# Reshaping a nanobody's interface with a plasmid stabilization protein

The starting design is a nanobody modelled against a plasmid stabilization protein from the Parcubacteria group. Its CDR1 and CDR2 loops sit mainly on the target's helices, while CDR3 runs along a strand. All structures and binding outcomes here are computed rather than measured.

Target: MSLDANWELSVDPKVYKELSKIPKDYADKIIGVIESLAFDPYAGDIEKIKDEQCVWRRRVGRYRIFYELYPDSKLVSVFHIEIRGSKTY

Starting design: DVQLVESGGGLVHPGGSLRLSCAASGRAIFGPMMGWFRQAPGKDREFVAAIGWSAGKTYYADSVQGRFTISRDNDKNSVYLQMNSLKPEDTAVYYCAADDRISPRFRRGRAAYWGRGTQVTVSS

Predicted starting complex, target first:
Amino acid sequence: MSLDANWELSVDPKVYKELSKIPKDYADKIIGVIESLAFDPYAGDIEKIKDEQCVWRRRVGRYRIFYELYPDSKLVSVFHIEIRGSKTY
Amino acid sequence: DVQLVESGGGLVHPGGSLRLSCAASGRAIFGPMMGWFRQAPGKDREFVAAIGWSAGKTYYADSVQGRFTISRDNDKNSVYLQMNSLKPEDTAVYYCAADDRISPRFRRGRAAYWGRGTQVTVSS
Repeated sequence: MSLDANWELSVDPKVYKELSKIPKDYADKIIGVIESLAFDPYAGDIEKIKDEQCVWRRRVGRYRIFYELYPDSKLVSVFHIEIRGSKTY
Repeated sequence: DVQLVESGGGLVHPGGSLRLSCAASGRAIFGPMMGWFRQAPGKDREFVAAIGWSAGKTYYADSVQGRFTISRDNDKNSVYLQMNSLKPEDTAVYYCAADDRISPRFRRGRAAYWGRGTQVTVSS
């Protein structure tokens, strides 16, 4: 591809709001991982969500990136960022 | 409501330089693709340059490779085009574009958001 990606990646606009609430250094790391899904959505610390047809989760430190994966059309759709343990005291 | 606003266009002699800026507003973070297109009178709009979300991946049309440099500042929601060694054939309206996808279609002109353009004229 121009742009080198093997997959078409899309980002749900709500993800931008979620990223804006994350400290910049972590948000930048998450952004890099999201971009990398366009090259290999199966890489990294990932898990397919059992009760969902197309939903995968990728761990990045305390954060989880949720995306839909459509192999037949080579599409990746990132729709949610979640923080695990955000209430650490 | 997403808006893209270009600036920095103008009149310059051949061999000169210009820096275009595109400021994005209406959302706190702008997505995985931003870039520049141009349209000369009587011609189709053509791809100039694109930059990925993390700013490390840049793409250029062959006609501008080595003369133009795209850059991005995510803190300012802005993308820039440094244009050096300008030629009369670079004369065009330059448009900023952005998209929420990483896709080869961006290079072909498929983008969700477009600016209104800024005129660049390279003339003796």

Numbering is sequential along each chain, following no antibody scheme. The binder's Trp53 lies among the target's Val11, Tyr16, Leu19, Ile31, Ile34 and Glu35. In CDR3, Asp100 and Ile102 form backbone hydrogen bonds with target Val11 and Leu9, while Arg101, Ser103 and Arg105 engage target Glu8. Each replacement is made in the current lead, the best binder design so far.

## 1. Phe30Ile

What's the binding verdict on Phe30Ile? No real change is predicted. Neither side chain at this CDR1 position keeps a lasting contact with the target, which probably explains why exchanging them matters little. The starting design remains the lead.

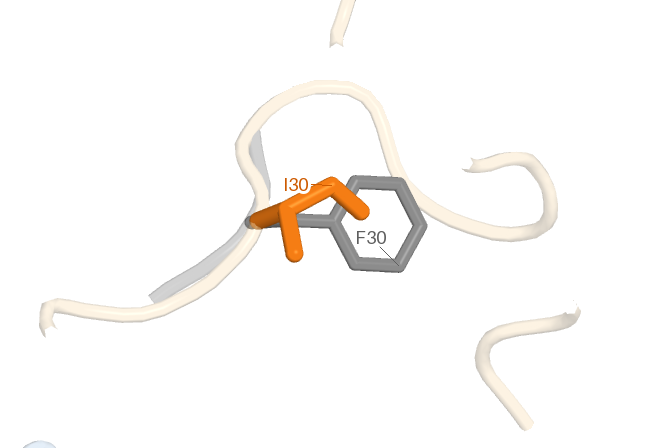
Phe30Ile, with the old side chain gray and the new one orange; target residues, blue in close-ups, are too distant to appear here. The close-ups each come from a single predicted structure, whose polar contacts are dashed; a bond that most other predictions lack is treated as absent in the text.

## 2. Pro32Ser

Would the Pro32Ser design bind less well than the current lead? Yes, far less well, by prediction. Pro32 in CDR1 rests against target Val11, and with serine the binder cannot be placed reliably. A polar, more flexible residue may sacrifice both that nonpolar contact and the loop's shape.

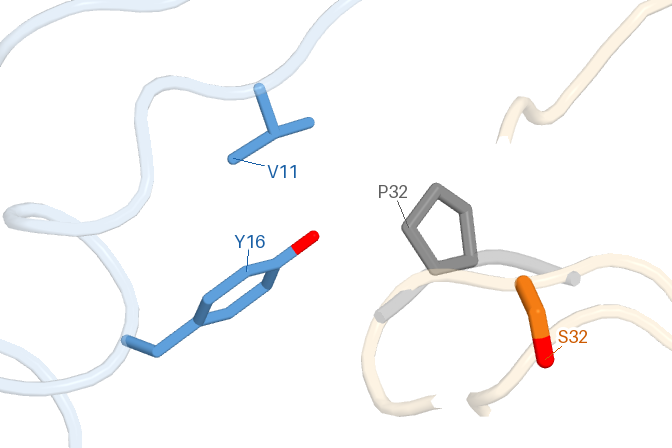
Pro32Ser beside target Val11 and Tyr16.

## 3. Arg107Phe

Is binding impaired by Arg107Phe? Not at all; it is predicted to improve. Arginine at this CDR3 position touches only target Ser2, whereas phenylalanine also reaches Met1 and Leu3, nonpolar neighbors that plausibly suit a ring better than a charge.

Elsewhere, binder Phe47 meets target Met1, binder Lys57 gains a salt bridge to target Asp4, and binder Ile102 trades target Glu35 for Leu3. This design becomes the current lead.

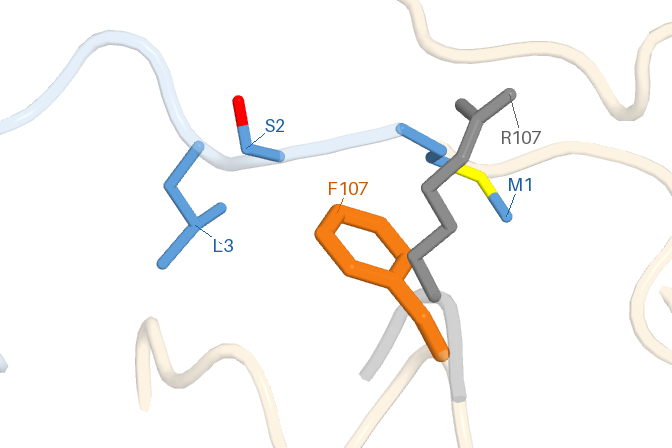
Arg107Phe beside target Met1, Ser2 and Leu3.

## 4. Phe107Tyr

Suppose Phe107Tyr is introduced. What happens to binding? It is expected to weaken greatly. Tyrosine keeps target Met1 and Leu3 but loses Ser2. The binder also loses Arg101's salt bridge to target Glu8 and Ile102's contact with target Leu3, suggesting that accommodating the hydroxyl disturbs CDR3. Phe107 stays.

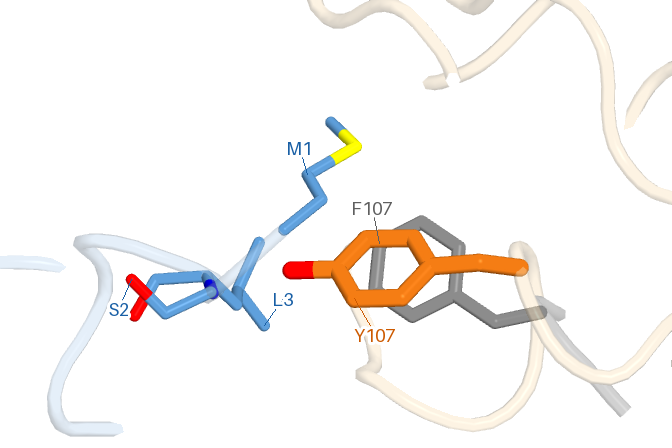
Phe107Tyr with target Met1, Ser2 and Leu3.

## 5. Arg101Gln

Would Arg101Gln bind better or worse than the current lead? Far worse, as modelled. Arg101 in CDR3 forms a salt bridge with target Glu8 and lies against Ser10; the glutamine design has no dependable binding arrangement. Glutamine is both shorter and neutral, so the loss cannot be assigned to the salt bridge alone.

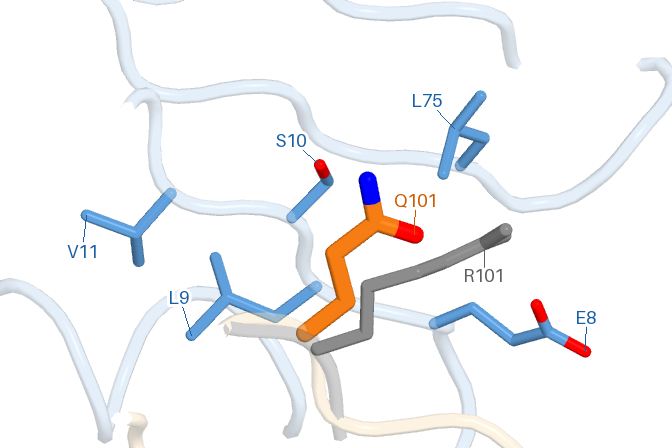
Arg101Gln laid onto the earlier design's pose, near target Glu8 and Ser10.

## 6. Ser103Trp

Can you tell whether Ser103Trp damages the interface? Yes, predicted binding suffers severely. The small CDR3 serine sits against target Glu8 and hydrogen-bonds to it. With tryptophan the binder's placement becomes uncertain, perhaps because the hydroxyl is gone and the bulky ring crowds the target's strand.

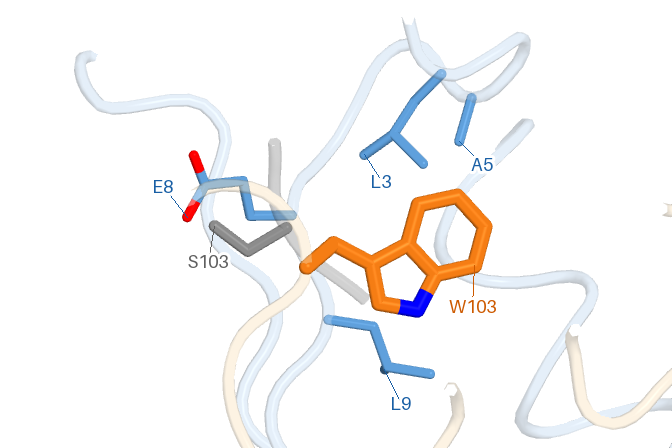
Ser103Trp overlaid on the earlier pose, near target Leu3, Ala5, Glu8 and Leu9.

## 7. Trp53Arg

What's the verdict on Trp53Arg? Unfavorable, with much weaker binding predicted. Trp53 in CDR2 covers the largely hydrophobic target patch around Val11, Leu19 and Ile31, and makes a backbone hydrogen bond to Glu35. Arginine yields no convincing complex, probably because burying a charge on this patch is costly.

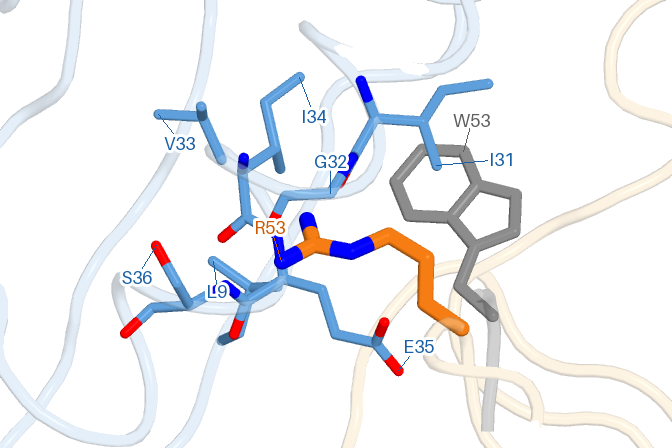
Trp53Arg overlaid on the earlier pose, near target Leu9, Ile31, Ile34 and Glu35.

## 8. Pro104Gly

Would Pro104Gly bind less well than the current lead? Yes, the computed loss is large. Pro104 touches target Leu3 and Glu8, while the glycine design finds no clear position. Removing the ring likely takes away contact surface and loosens CDR3.

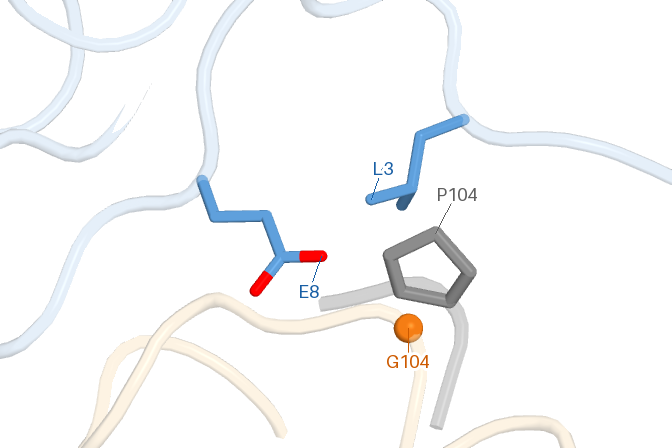
Pro104Gly laid onto the earlier pose, beside target Leu3 and Glu8.

## 9. Phe30Tyr

Is binding impaired by Phe30Tyr? Yes, it is predicted to weaken. Both rings only graze target Tyr16. Elsewhere, binder Asp75 gains packing against target Lys24, and binder Arg105 gains a salt bridge to target Glu8. These contacts do not explain the decline.

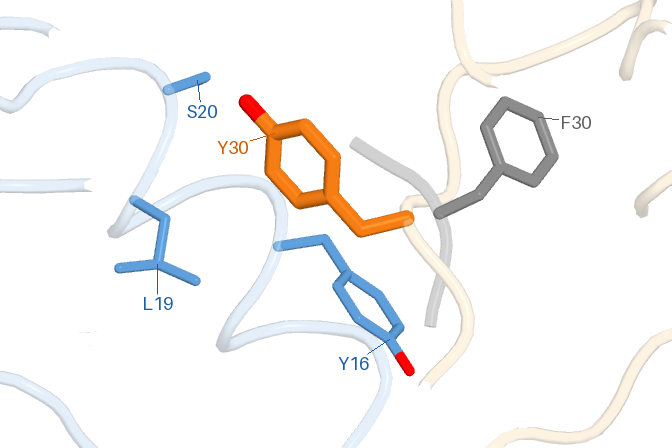
Phe30Tyr near target Tyr16, Leu19 and Ser20.

## 10. Trp53Tyr

Suppose the binder carries Trp53Tyr. How does binding respond? It is expected to fall sharply. Tryptophan's broad contact with the target's helices and Val11 gives way to an uncertain placement. An aromatic ring alone seems insufficient: the patch apparently needs the size and shape of tryptophan's fused rings.

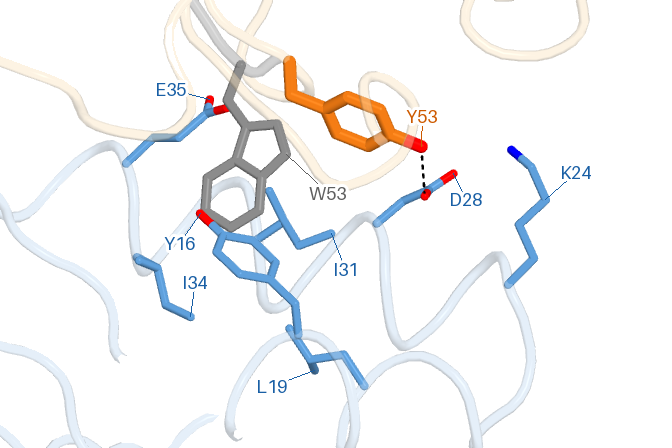
Trp53Tyr among target Tyr16, Leu19, Ile31, Ile34 and Glu35.

## 11. Gly52Leu

Would Gly52Leu bind better or worse than the current lead? Better, according to the prediction. Glycine in CDR2 hardly reaches target Glu35, whereas leucine nestles against Glu35 and Phe39, plausibly filling unused space along the helix.

Binder Tyr59 also gains a hydrogen bond to target Asp4. Binder Arg101 loses its salt bridge to target Glu8, so that pairing appears dispensable here. This design becomes the current lead, carrying Leu52 and Phe107.

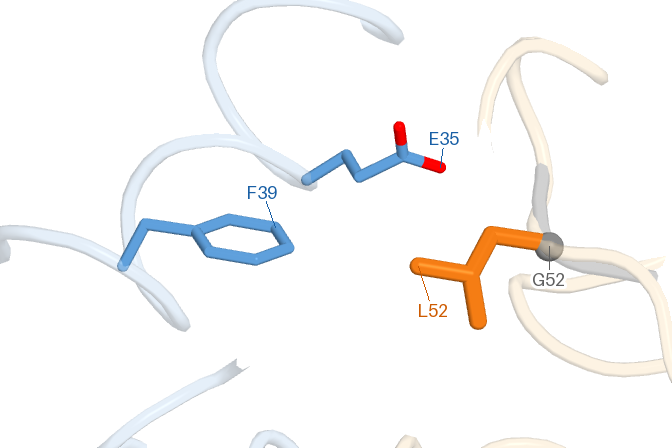
Gly52Leu beside target Glu35 and Phe39.

## 12. Tyr59Trp

Can you tell whether Tyr59Trp harms the interface? Yes, modelled binding suffers greatly. Both CDR2 rings contact target Met1 and Leu3, but tryptophan exchanges the hydrogen bond to Asp4 for one to Ser2's backbone.

The larger ring may shift the whole binder. Its Pro32 loses target Val11, and its Trp53 loses target Tyr16 and Ile34. Binder Ile29 and Trp53 gain target Ile31 and Asp28, respectively, but binder Asp75 also approaches the like-charged Asp28.

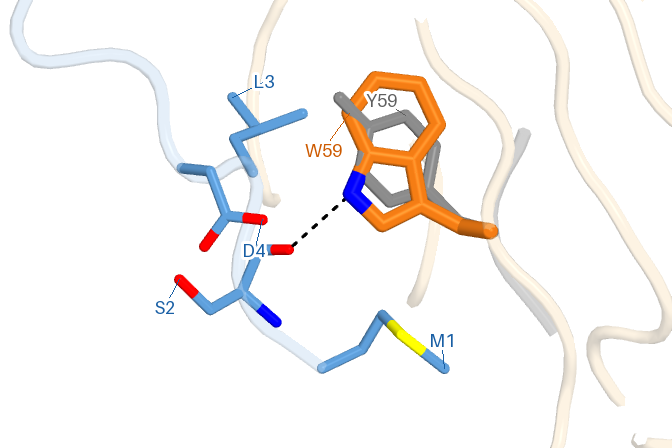
Tyr59Trp with target Met1, Ser2, Leu3 and Asp4.

## 13. Pro32Tyr

What's the binding verdict on Pro32Tyr? Strongly unfavorable, by prediction. Proline sits against target Val11, while tyrosine leaves no trustworthy arrangement. Since a small and a large substitute both fare poorly, proline's compact shape and backbone constraint probably matter.

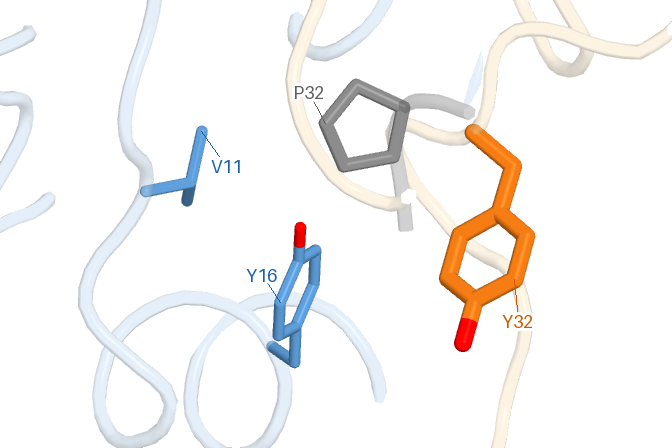
Pro32Tyr beside target Val11 and Tyr16.

## 14. Ala28Val

Would Ala28Val bind less well than the current lead? No, it is predicted to bind about as well. Valine turns this CDR1 position's glancing touch on target Ser20 into fuller contact, and binder Ile102 regains target Glu35. These additions apparently contribute little, and Ala28 stays.

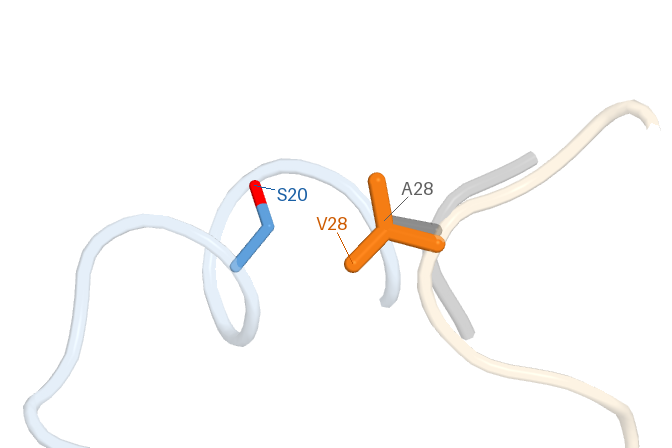
Ala28Val next to target Ser20.

## 15. Ile102Asn

Is binding impaired by Ile102Asn? Yes, severely in the prediction. Ile102 lies against target Leu3 and Leu9 and pairs with Leu9's backbone. The asparagine design cannot be positioned with confidence. Its backbone could in principle make the same bond, so the likelier problem is a polar amide among leucines.

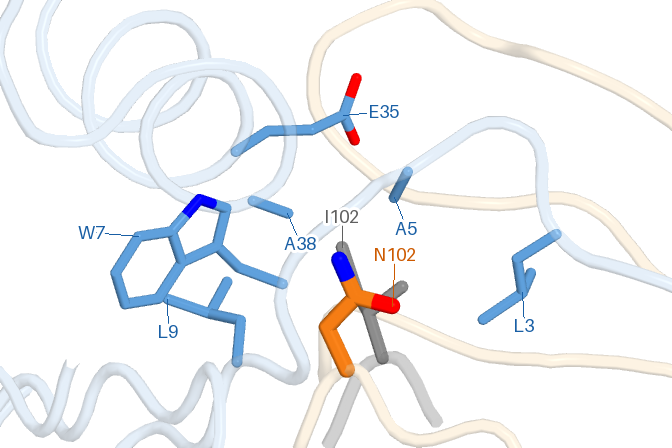
Ile102Asn overlaid on the earlier pose, near target Leu3, Leu9, Glu35 and Ala38.

## 16. Asp100Ser

Suppose Asp100Ser is introduced. What happens to binding? A large drop is predicted. Serine keeps the backbone bond to target Val11 and still touches Tyr16, but loses the hydrogen bond to Tyr16. Aspartate's carboxylate may anchor a wider network, since binder Arg27, Tyr59 and Pro104 also lose their respective links to target Tyr16, Asp4 and Glu8. Asp100 stays.

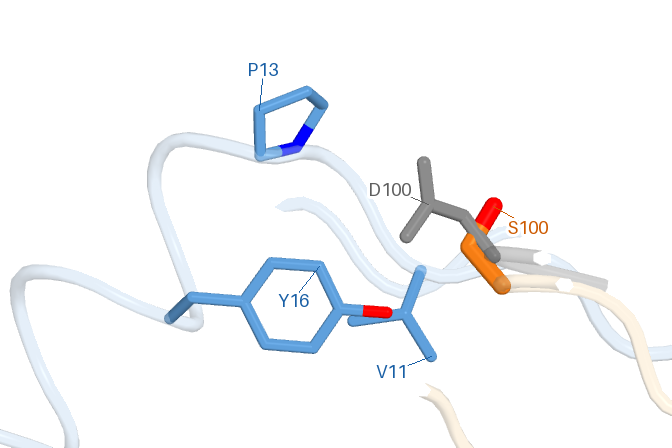
Asp100Ser with target Val11, Pro13 and Tyr16.

## What this target wants from a binder

The best design overall carries Gly52Leu and Arg107Phe. It is predicted to bind far better than the starting design, with moderate confidence in its modelled interface.

Final design: DVQLVESGGGLVHPGGSLRLSCAASGRAIFGPMMGWFRQAPGKDREFVAAILWSAGKTYYADSVQGRFTISRDNDKNSVYLQMNSLKPEDTAVYYCAADDRISPRFFRGRAAYWGRGTQVTVSS

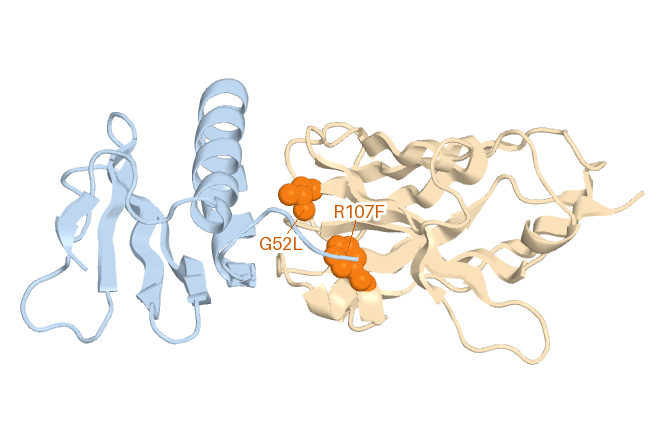
The final complex, with the target pale blue, the binder pale orange and the side chains changed by Gly52Leu and Arg107Phe as orange spheres.

The predictions favor nonpolar coverage of two target regions. On the helices, that means binder Trp53 over the patch around Leu19 and Ile31, with binder Leu52 against Glu35 and Phe39. At the target's N terminus, it means binder Phe107 and Tyr59 against Met1 and Leu3, with the tyrosine also hydrogen-bonding to Asp4.

Along the target's strand, they favor keeping the binder's backbone pairing and its surrounding side chains: Asp100 to bond with target Tyr16, a long, charged Arg101, a hydrophobic Ile102, and a small Ser103 to bond with target Glu8. Prolines are preferred at binder positions 32 and 104.

They disfavor polar substitutes at nonpolar contacts, a smaller ring at binder position 53, extra bulk at 59 or 103, and an added hydroxyl at 30 or 107. New contacts alone do not ensure better predicted binding, especially when they come at the expense of Trp53's fit.